The binder in this run covered a patch of TusC, a gammaproteobacterial sulfurtransferase subunit, formed by two helical stretches and the strands and loops beside them. Hydrophobic side chains shared this surface with polar and charged ones.

The target sequence: MRKKILLVSRHAPYGSSLAREAIDAALAAAIYDQDLSILFMDDGIFQLLKNQNAQEIQQKDIGSVLSALTYYDIEKIYLHKESLAQRQIALNELIIEDLYELNNTEVASLLNQQDQILSF

The starting design, a 64-residue minibinder: SPKVFLYTPDEELEKEAEKFFEELSKEIDDPEEIADRFLEKFGDDKIDDITVAAGDIYVFFKAN

In silico complex, binder last:
Amino acid sequence: MRKKILLVSRHAPYGSSLAREAIDAALAAAIYDQDLSILFMDDGIFQLLKNQNAQEIQQKDIGSVLSALTYYDIEKIYLHKESLAQRQIALNELIIEDLYELNNTEVASLLNQQDQILSF
Amino acid sequence: SPKVFLYTPDEELEKEAEKFFEELSKEIDDPEEIADRFLEKFGDDKIDDITVAAGDIYVFFKAN
């Protein structure tokens, strides 16, 4: 039986490469026969914003996160609804269209179903 | 020892909850009991949900 592993990304991409590096490392490890999901919440939702500056997106590895998720065929991508609302960000401002928007109760349930949680 | 992860748009509530956890964790190390104490302290008028997952506590406070 494959283990259920949830990655929780909580930090903005600016000022730290650690969030991206942790995602890359976890994706590389998770390819090996695990049931992987990823949840973006808090400032982590800023990693998903459409280019607010075309040159900045080319200079930041934001597209790299999306490319990694697509390349590894990660289908279970979750987004915390209240994190969006608090930051006044609409879904159409995000670069991912196929994601599951979860409220607080749904996020709590998601967390409870996991064998391992990696938060960064 | 268990960790607590808090979501709230209210900075003062976050500070109150963090302080409550710090004092509580000096006496209790069972995450289920810690979760029960959070529910008792803050109530369902302030808490949307709370769960224990992978040995840690996750507390979701209601938004304004």

All structures and binding outcomes here were computed, not measured.

At the start, Tyr7 on the binder's first strand rested against target Asp42 and His80. The second strand, including Asp48, Asp49 and Thr51, ran along the target helix from Asn104 to Asn112, and the third laid Tyr58 and Phe60 on that same helix. Each step modified the best design so far, called the parent.

Step 1 was P9A+Y58F. Pro9, in a binder loop, had grazed target Gln86, while Tyr58 had leaned on target Leu111. The variant was predicted to underperform the parent and was dropped. It had no reliable bound pose, and neither substitution could be blamed individually.

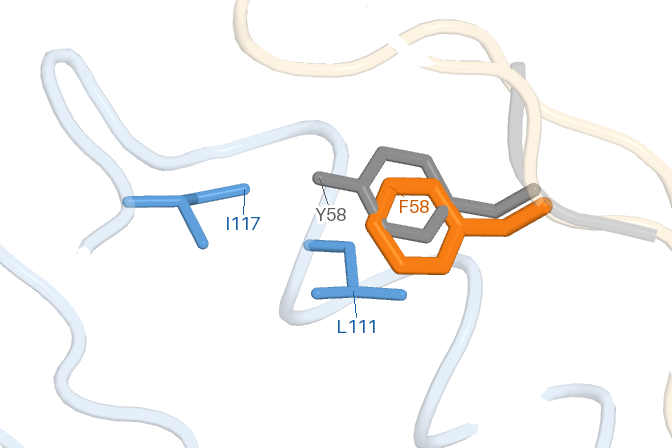
Y58F near target Leu111 and Ile117, with the old side chain gray, the new one orange and target residues blue. Dashes in these pictures mark polar contacts in a single prediction; a bond that most other predictions lack is treated as absent in the text.

Step 2, T51A, shortened a second-strand threonine that touched target Ala108 and hydrogen-bonded to Asn112. The computed verdict was inconsequential, so the parent stayed. Alanine lost the hydrogen bond but touched target Ala108 and Leu111, suggesting that the bond was dispensable or that the new contact made up for it.

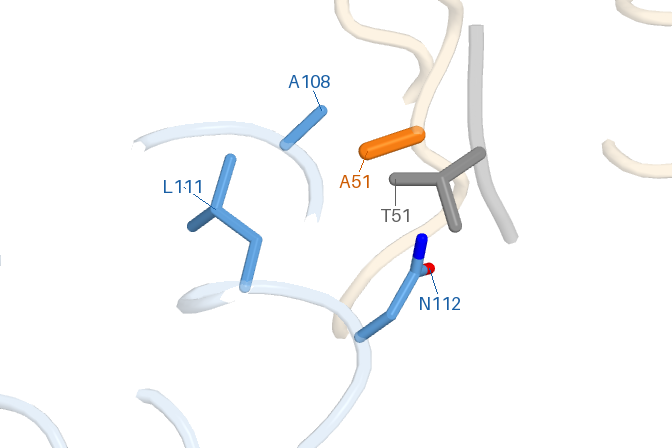
T51A beside target Ala108, Leu111 and Asn112.

Step 3, F5N, replaced a first-strand phenylalanine that only brushed target Arg10. The change seemed to help predicted binding and was kept. Asparagine hardly reached Arg10 either, but binder Leu6 gained a backbone hydrogen bond to it, and binder Asp48 now lay near the like-charged target Glu82. A smaller, polar side chain may have let the strand settle against the arginine.

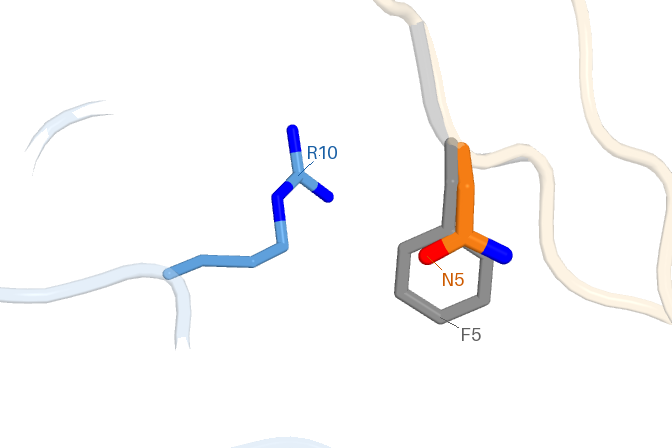
F5N beside target Arg10.

Step 4, Y58F+F60Y, altered the third strand, where Tyr58 touched target Leu111 and Ile117, and Phe60 lay against target Asn104, Val107, Ala108 and Leu111. This binder was predicted to fall far below the parent. One ring had lost a hydroxyl and the other had gained one, but no trustworthy pose emerged to show what either did.

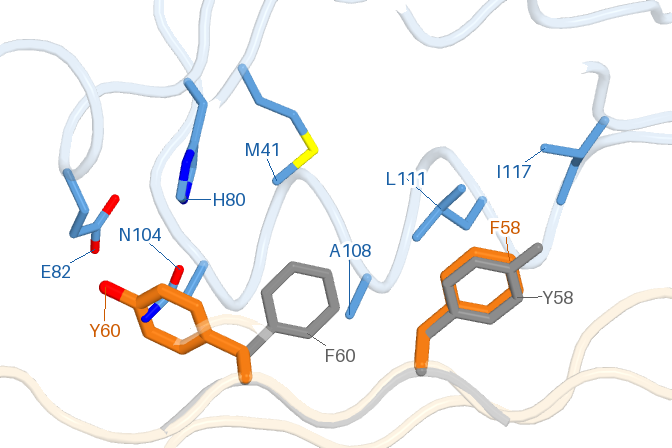
Y58F+F60Y laid onto the parent's pose, near target Met41, His80, Asn104, Leu111 and Ile117.

Step 5 was N5F+D49L. Asn5 had skimmed target Arg10, and second-strand Asp49 had contacted target Thr105 and Ala108. The pair was computed to be strongly detrimental, with no dependable pose. Undoing the earlier gain at position 5 probably contributed, leaving the leucine's share unknown.

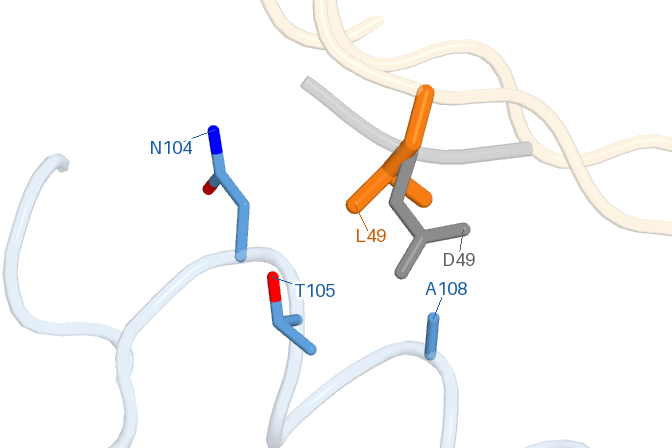
D49L beside target Asn104, Thr105 and Ala108.

Step 6, P9D, changed the loop proline, which now rested on target Gln86. The substitution seemed to hurt modelled binding and was discarded. Aspartate still touched Gln86, but the backbone hydrogen bond from binder Leu6 to target Arg10 disappeared. Proline's rigidity may have helped hold the preceding strand in place.

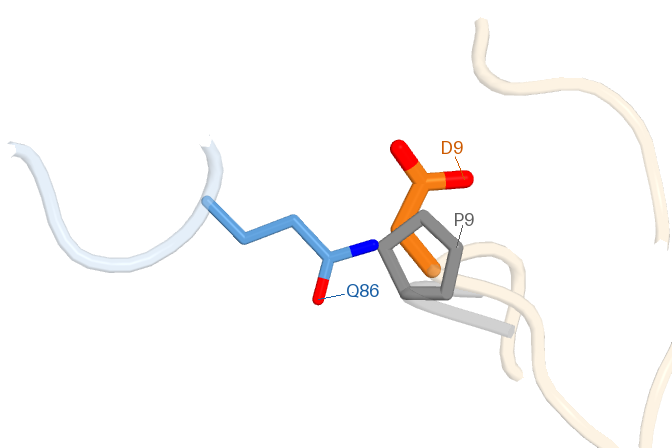
P9D beside target Gln86.

Step 7 was Y7T+D49E. Tyr7 had hydrogen-bonded to target Arg10 and lain against it, Met41 and Asp42, while Asp49 had touched target Thr105 and Ala108. The variant outperformed the parent in the prediction and replaced it.

Thr7 hydrogen-bonded to target Asp42, and Glu49 contacted target Asn104 and hydrogen-bonded to Thr105. Binder Asn5 settled onto target Arg10, and binder Phe60 reached target Met41 and His80. Some contacts went, including binder Val52's backbone bond to target Asn112 and binder Tyr58's touch on target Ile117. A shorter hydroxyl side chain and a longer acid plausibly suited their polar partners better, though neither earned separate credit.

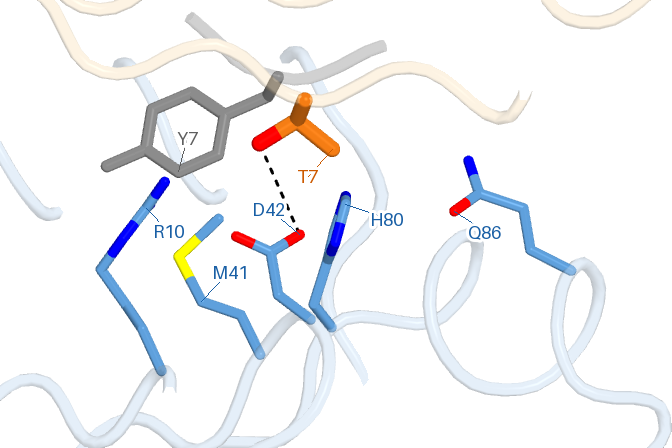
Y7T among target Arg10, Met41, Asp42, His80 and Gln86.

Step 8, Y58M, exchanged the tyrosine lying on target Leu111 for a flexible hydrophobic chain. The predicted verdict was strongly detrimental. Methionine still touched Leu111, so the contacts did not explain the loss, though a flat, rigid ring may have covered that spot better.

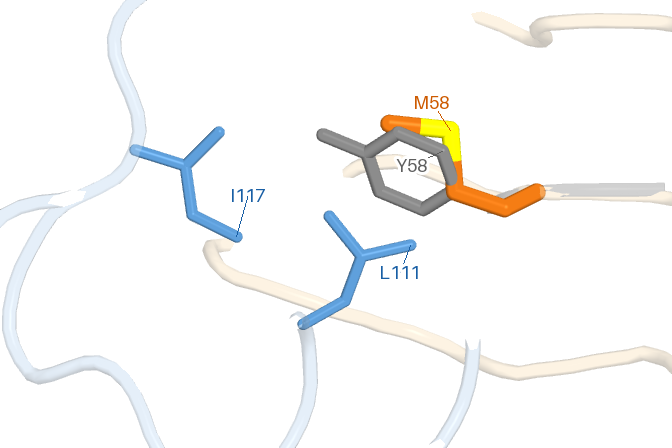
Y58M beside target Leu111 and Ile117.

Step 9, F60Y, added a hydroxyl to the ring surrounded by target Met41, His80, Asn104, Val107 and Leu111. The change seemed to hurt predicted binding badly, and no credible pose remained. The site probably had little room for a hydroxyl, or no partner to repay burying it. This substitution alone might have accounted for step 4.

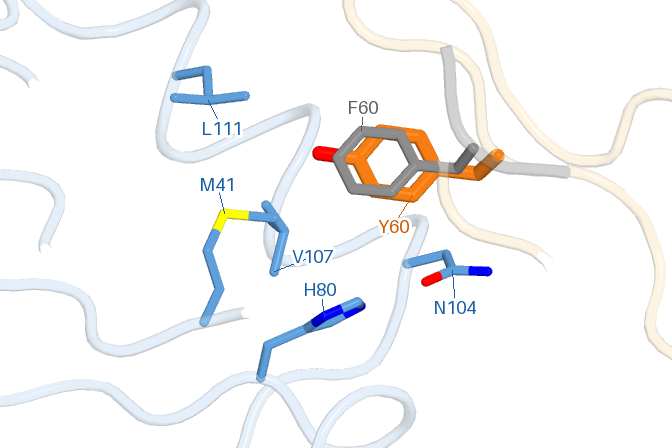
F60Y among target Met41, His80, Asn104, Val107 and Leu111.

Step 10, E49P, replaced the glutamate that touched target Asn104 and hydrogen-bonded to Thr105. The binder was expected to underperform the parent by a wide margin. Proline touched both residues without making that bond. Binder Asp48 traded its hydrogen bond to Asn104 for a backbone one, Thr7 lost its bond to target Asp42, and Phe60 left target Met41. Proline restricts the backbone and lacks an amide hydrogen, so it may have distorted the strand.

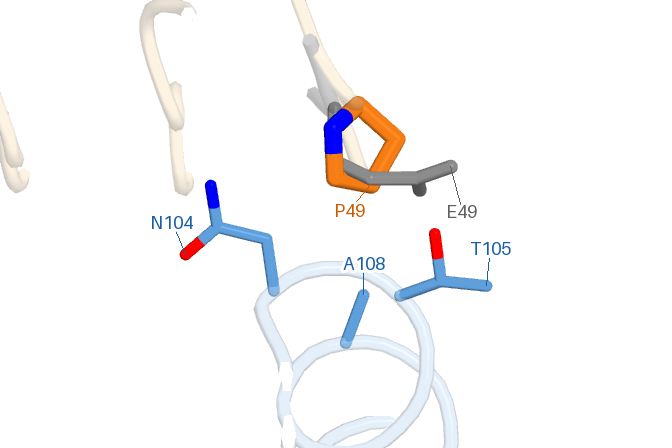
E49P beside target Asn104, Thr105 and Ala108.

Step 11, T8N, changed a loop threonine that scarcely met target Gln86. The computed verdict was beneficial, and the variant became the parent. Asn8 lay against Gln86 and hydrogen-bonded to the backbone of target Glu82. Neighboring Thr7 gained contact with target Met41 and Asp42, while binder Pro9 withdrew from Gln86. The longer amide side chain apparently bridged a gap that threonine could not.

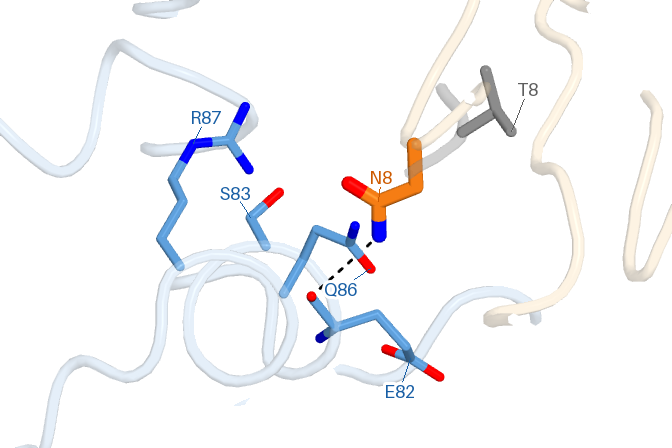
T8N beside target Glu82, Ser83, Gln86 and Arg87.

Step 12 was D48T+F60N. Asp48 had hydrogen-bonded to target Asn104 while sitting near Glu82, and Phe60 had contacted target Met41, His80, Asn104 and Val107. The pair seemed to hurt greatly in the prediction, leaving no reliable pose. Losing the ring could have outweighed any relief of charge repulsion, but the effects were not separated.

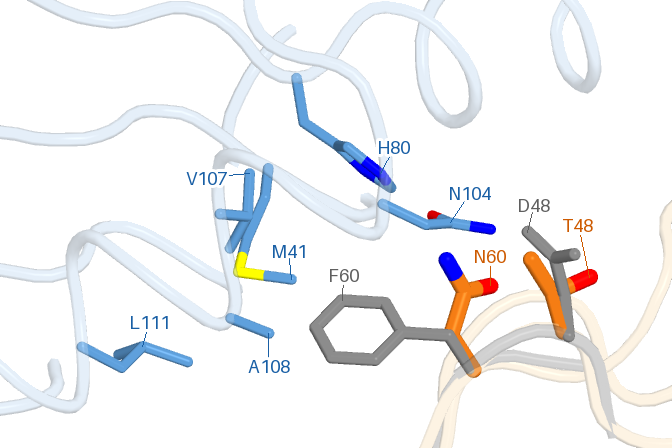
D48T+F60N laid onto the parent's pose, near target Met41, His80, Asn104 and Val107.

Step 13, A63D, put a charge in the binder's terminal loop, where alanine had grazed target Gln86. The variant was predicted to perform like the parent and was not kept. Aspartate only skimmed target Glu82 and Gln86, so it probably stayed mostly in solvent.

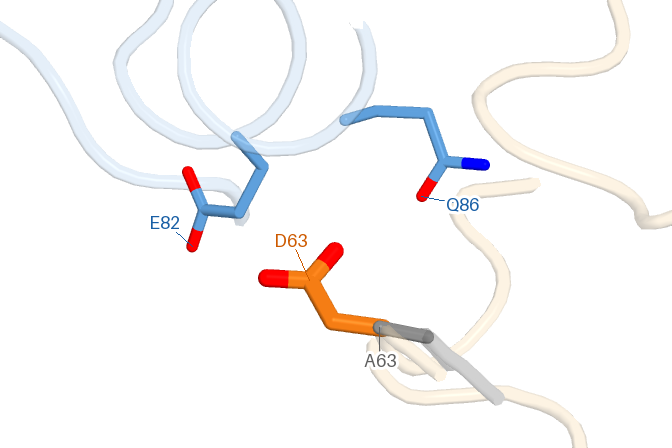
A63D near target Glu82 and Gln86.

Step 14 was D48E+E49Y. Asp48 and Glu49 had hydrogen-bonded to target Asn104 and Thr105 respectively, with Glu49 also touching target Asn104 and Ala108. The modelled verdict was strongly detrimental. No convincing pose was found, although two larger side chains may have disrupted this polar pairing.

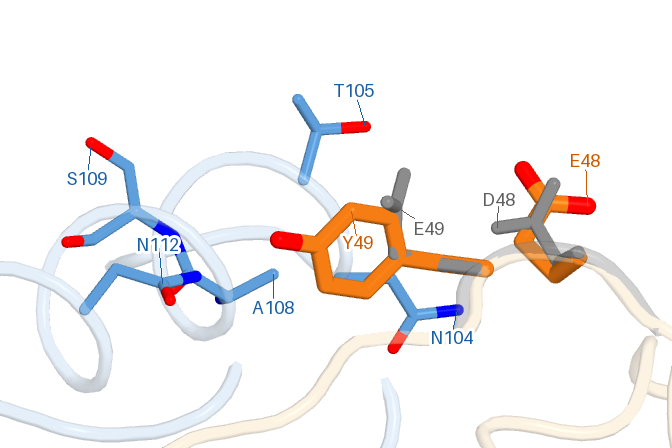
D48E+E49Y laid onto the parent's pose, near target Asn104, Thr105 and Ala108.

Step 15, A53P, replaced a second-strand alanine resting on target Leu111. The change seemed to hurt predicted binding severely. Proline kept that contact and added target Ile117, but binder Thr7 and Asn8 lost their hydrogen bonds to target Asp42 and Glu82. A bent strand may have shifted the binder, costing more than the added contacts returned.

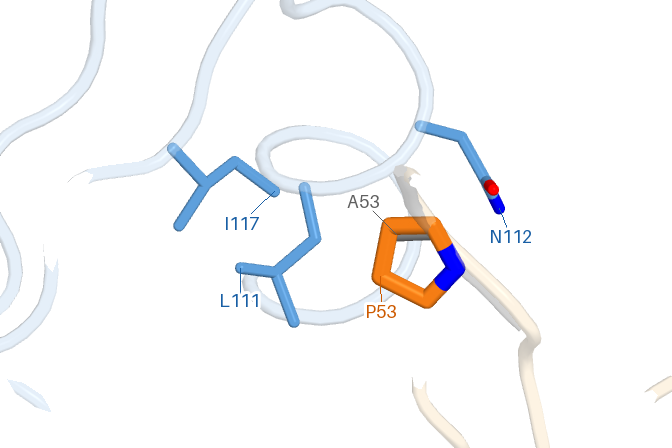
A53P beside target Leu111, Asn112 and Ile117.

Step 16, T51L, enlarged the residue that touched target Ala108 and hydrogen-bonded to Asn112. This binder was computed to trail far behind the parent. Leucine touched target Ala108 and Leu111 and gave up the Asn112 bond, just as alanine had without penalty in an earlier parent. Here, however, the hydrogen bonds from binder Thr7 and Asn8 also vanished, suggesting that the extra bulk displaced the binder.

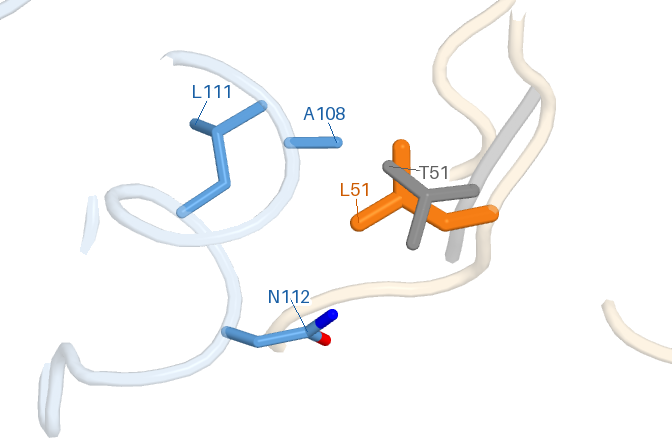
T51L beside target Ala108, Leu111 and Asn112.

The best design came from step 11 and carried F5N+Y7T+T8N+D49E. It was predicted to bind far better than the start, with a confidently modelled interface.

Its sequence: SPKVNLTNPDEELEKEAEKFFEELSKEIDDPEEIADRFLEKFGDDKIDEITVAAGDIYVFFKAN

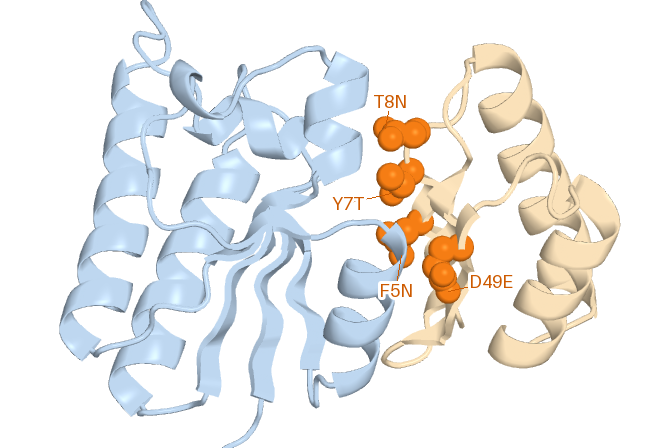
The final complex, with the target pale blue, the binder pale orange and the side chains of F5N+Y7T+T8N+D49E as orange spheres.

Against this surface, the predictions favored aromatic contacts supported by well-placed polar groups. On the binder's third strand, that meant phenylalanine at 60, against target Met41, His80 and Val107, and tyrosine at 58, on target Leu111. On the first strand and its loop, they favored asparagine at 5 by target Arg10, asparagine at 8 reaching the backbone of target Glu82, and proline over aspartate at 9. Threonine at 7 and glutamate at 49 were favored as a pair, bonding to target Asp42 and Thr105. Binder Asp48 bonded to target Asn104 but was never changed alone. Small residues suited binder positions 51 and 53, facing the target helix.

The predictions argued against proline at 49 or 53, a bulky leucine at 51, methionine at 58 and even an added hydroxyl at 60. Extra hydrophobic contact on the second strand brought no predicted benefit when the hydrogen bonds from binder positions 7 and 8 were lost with it.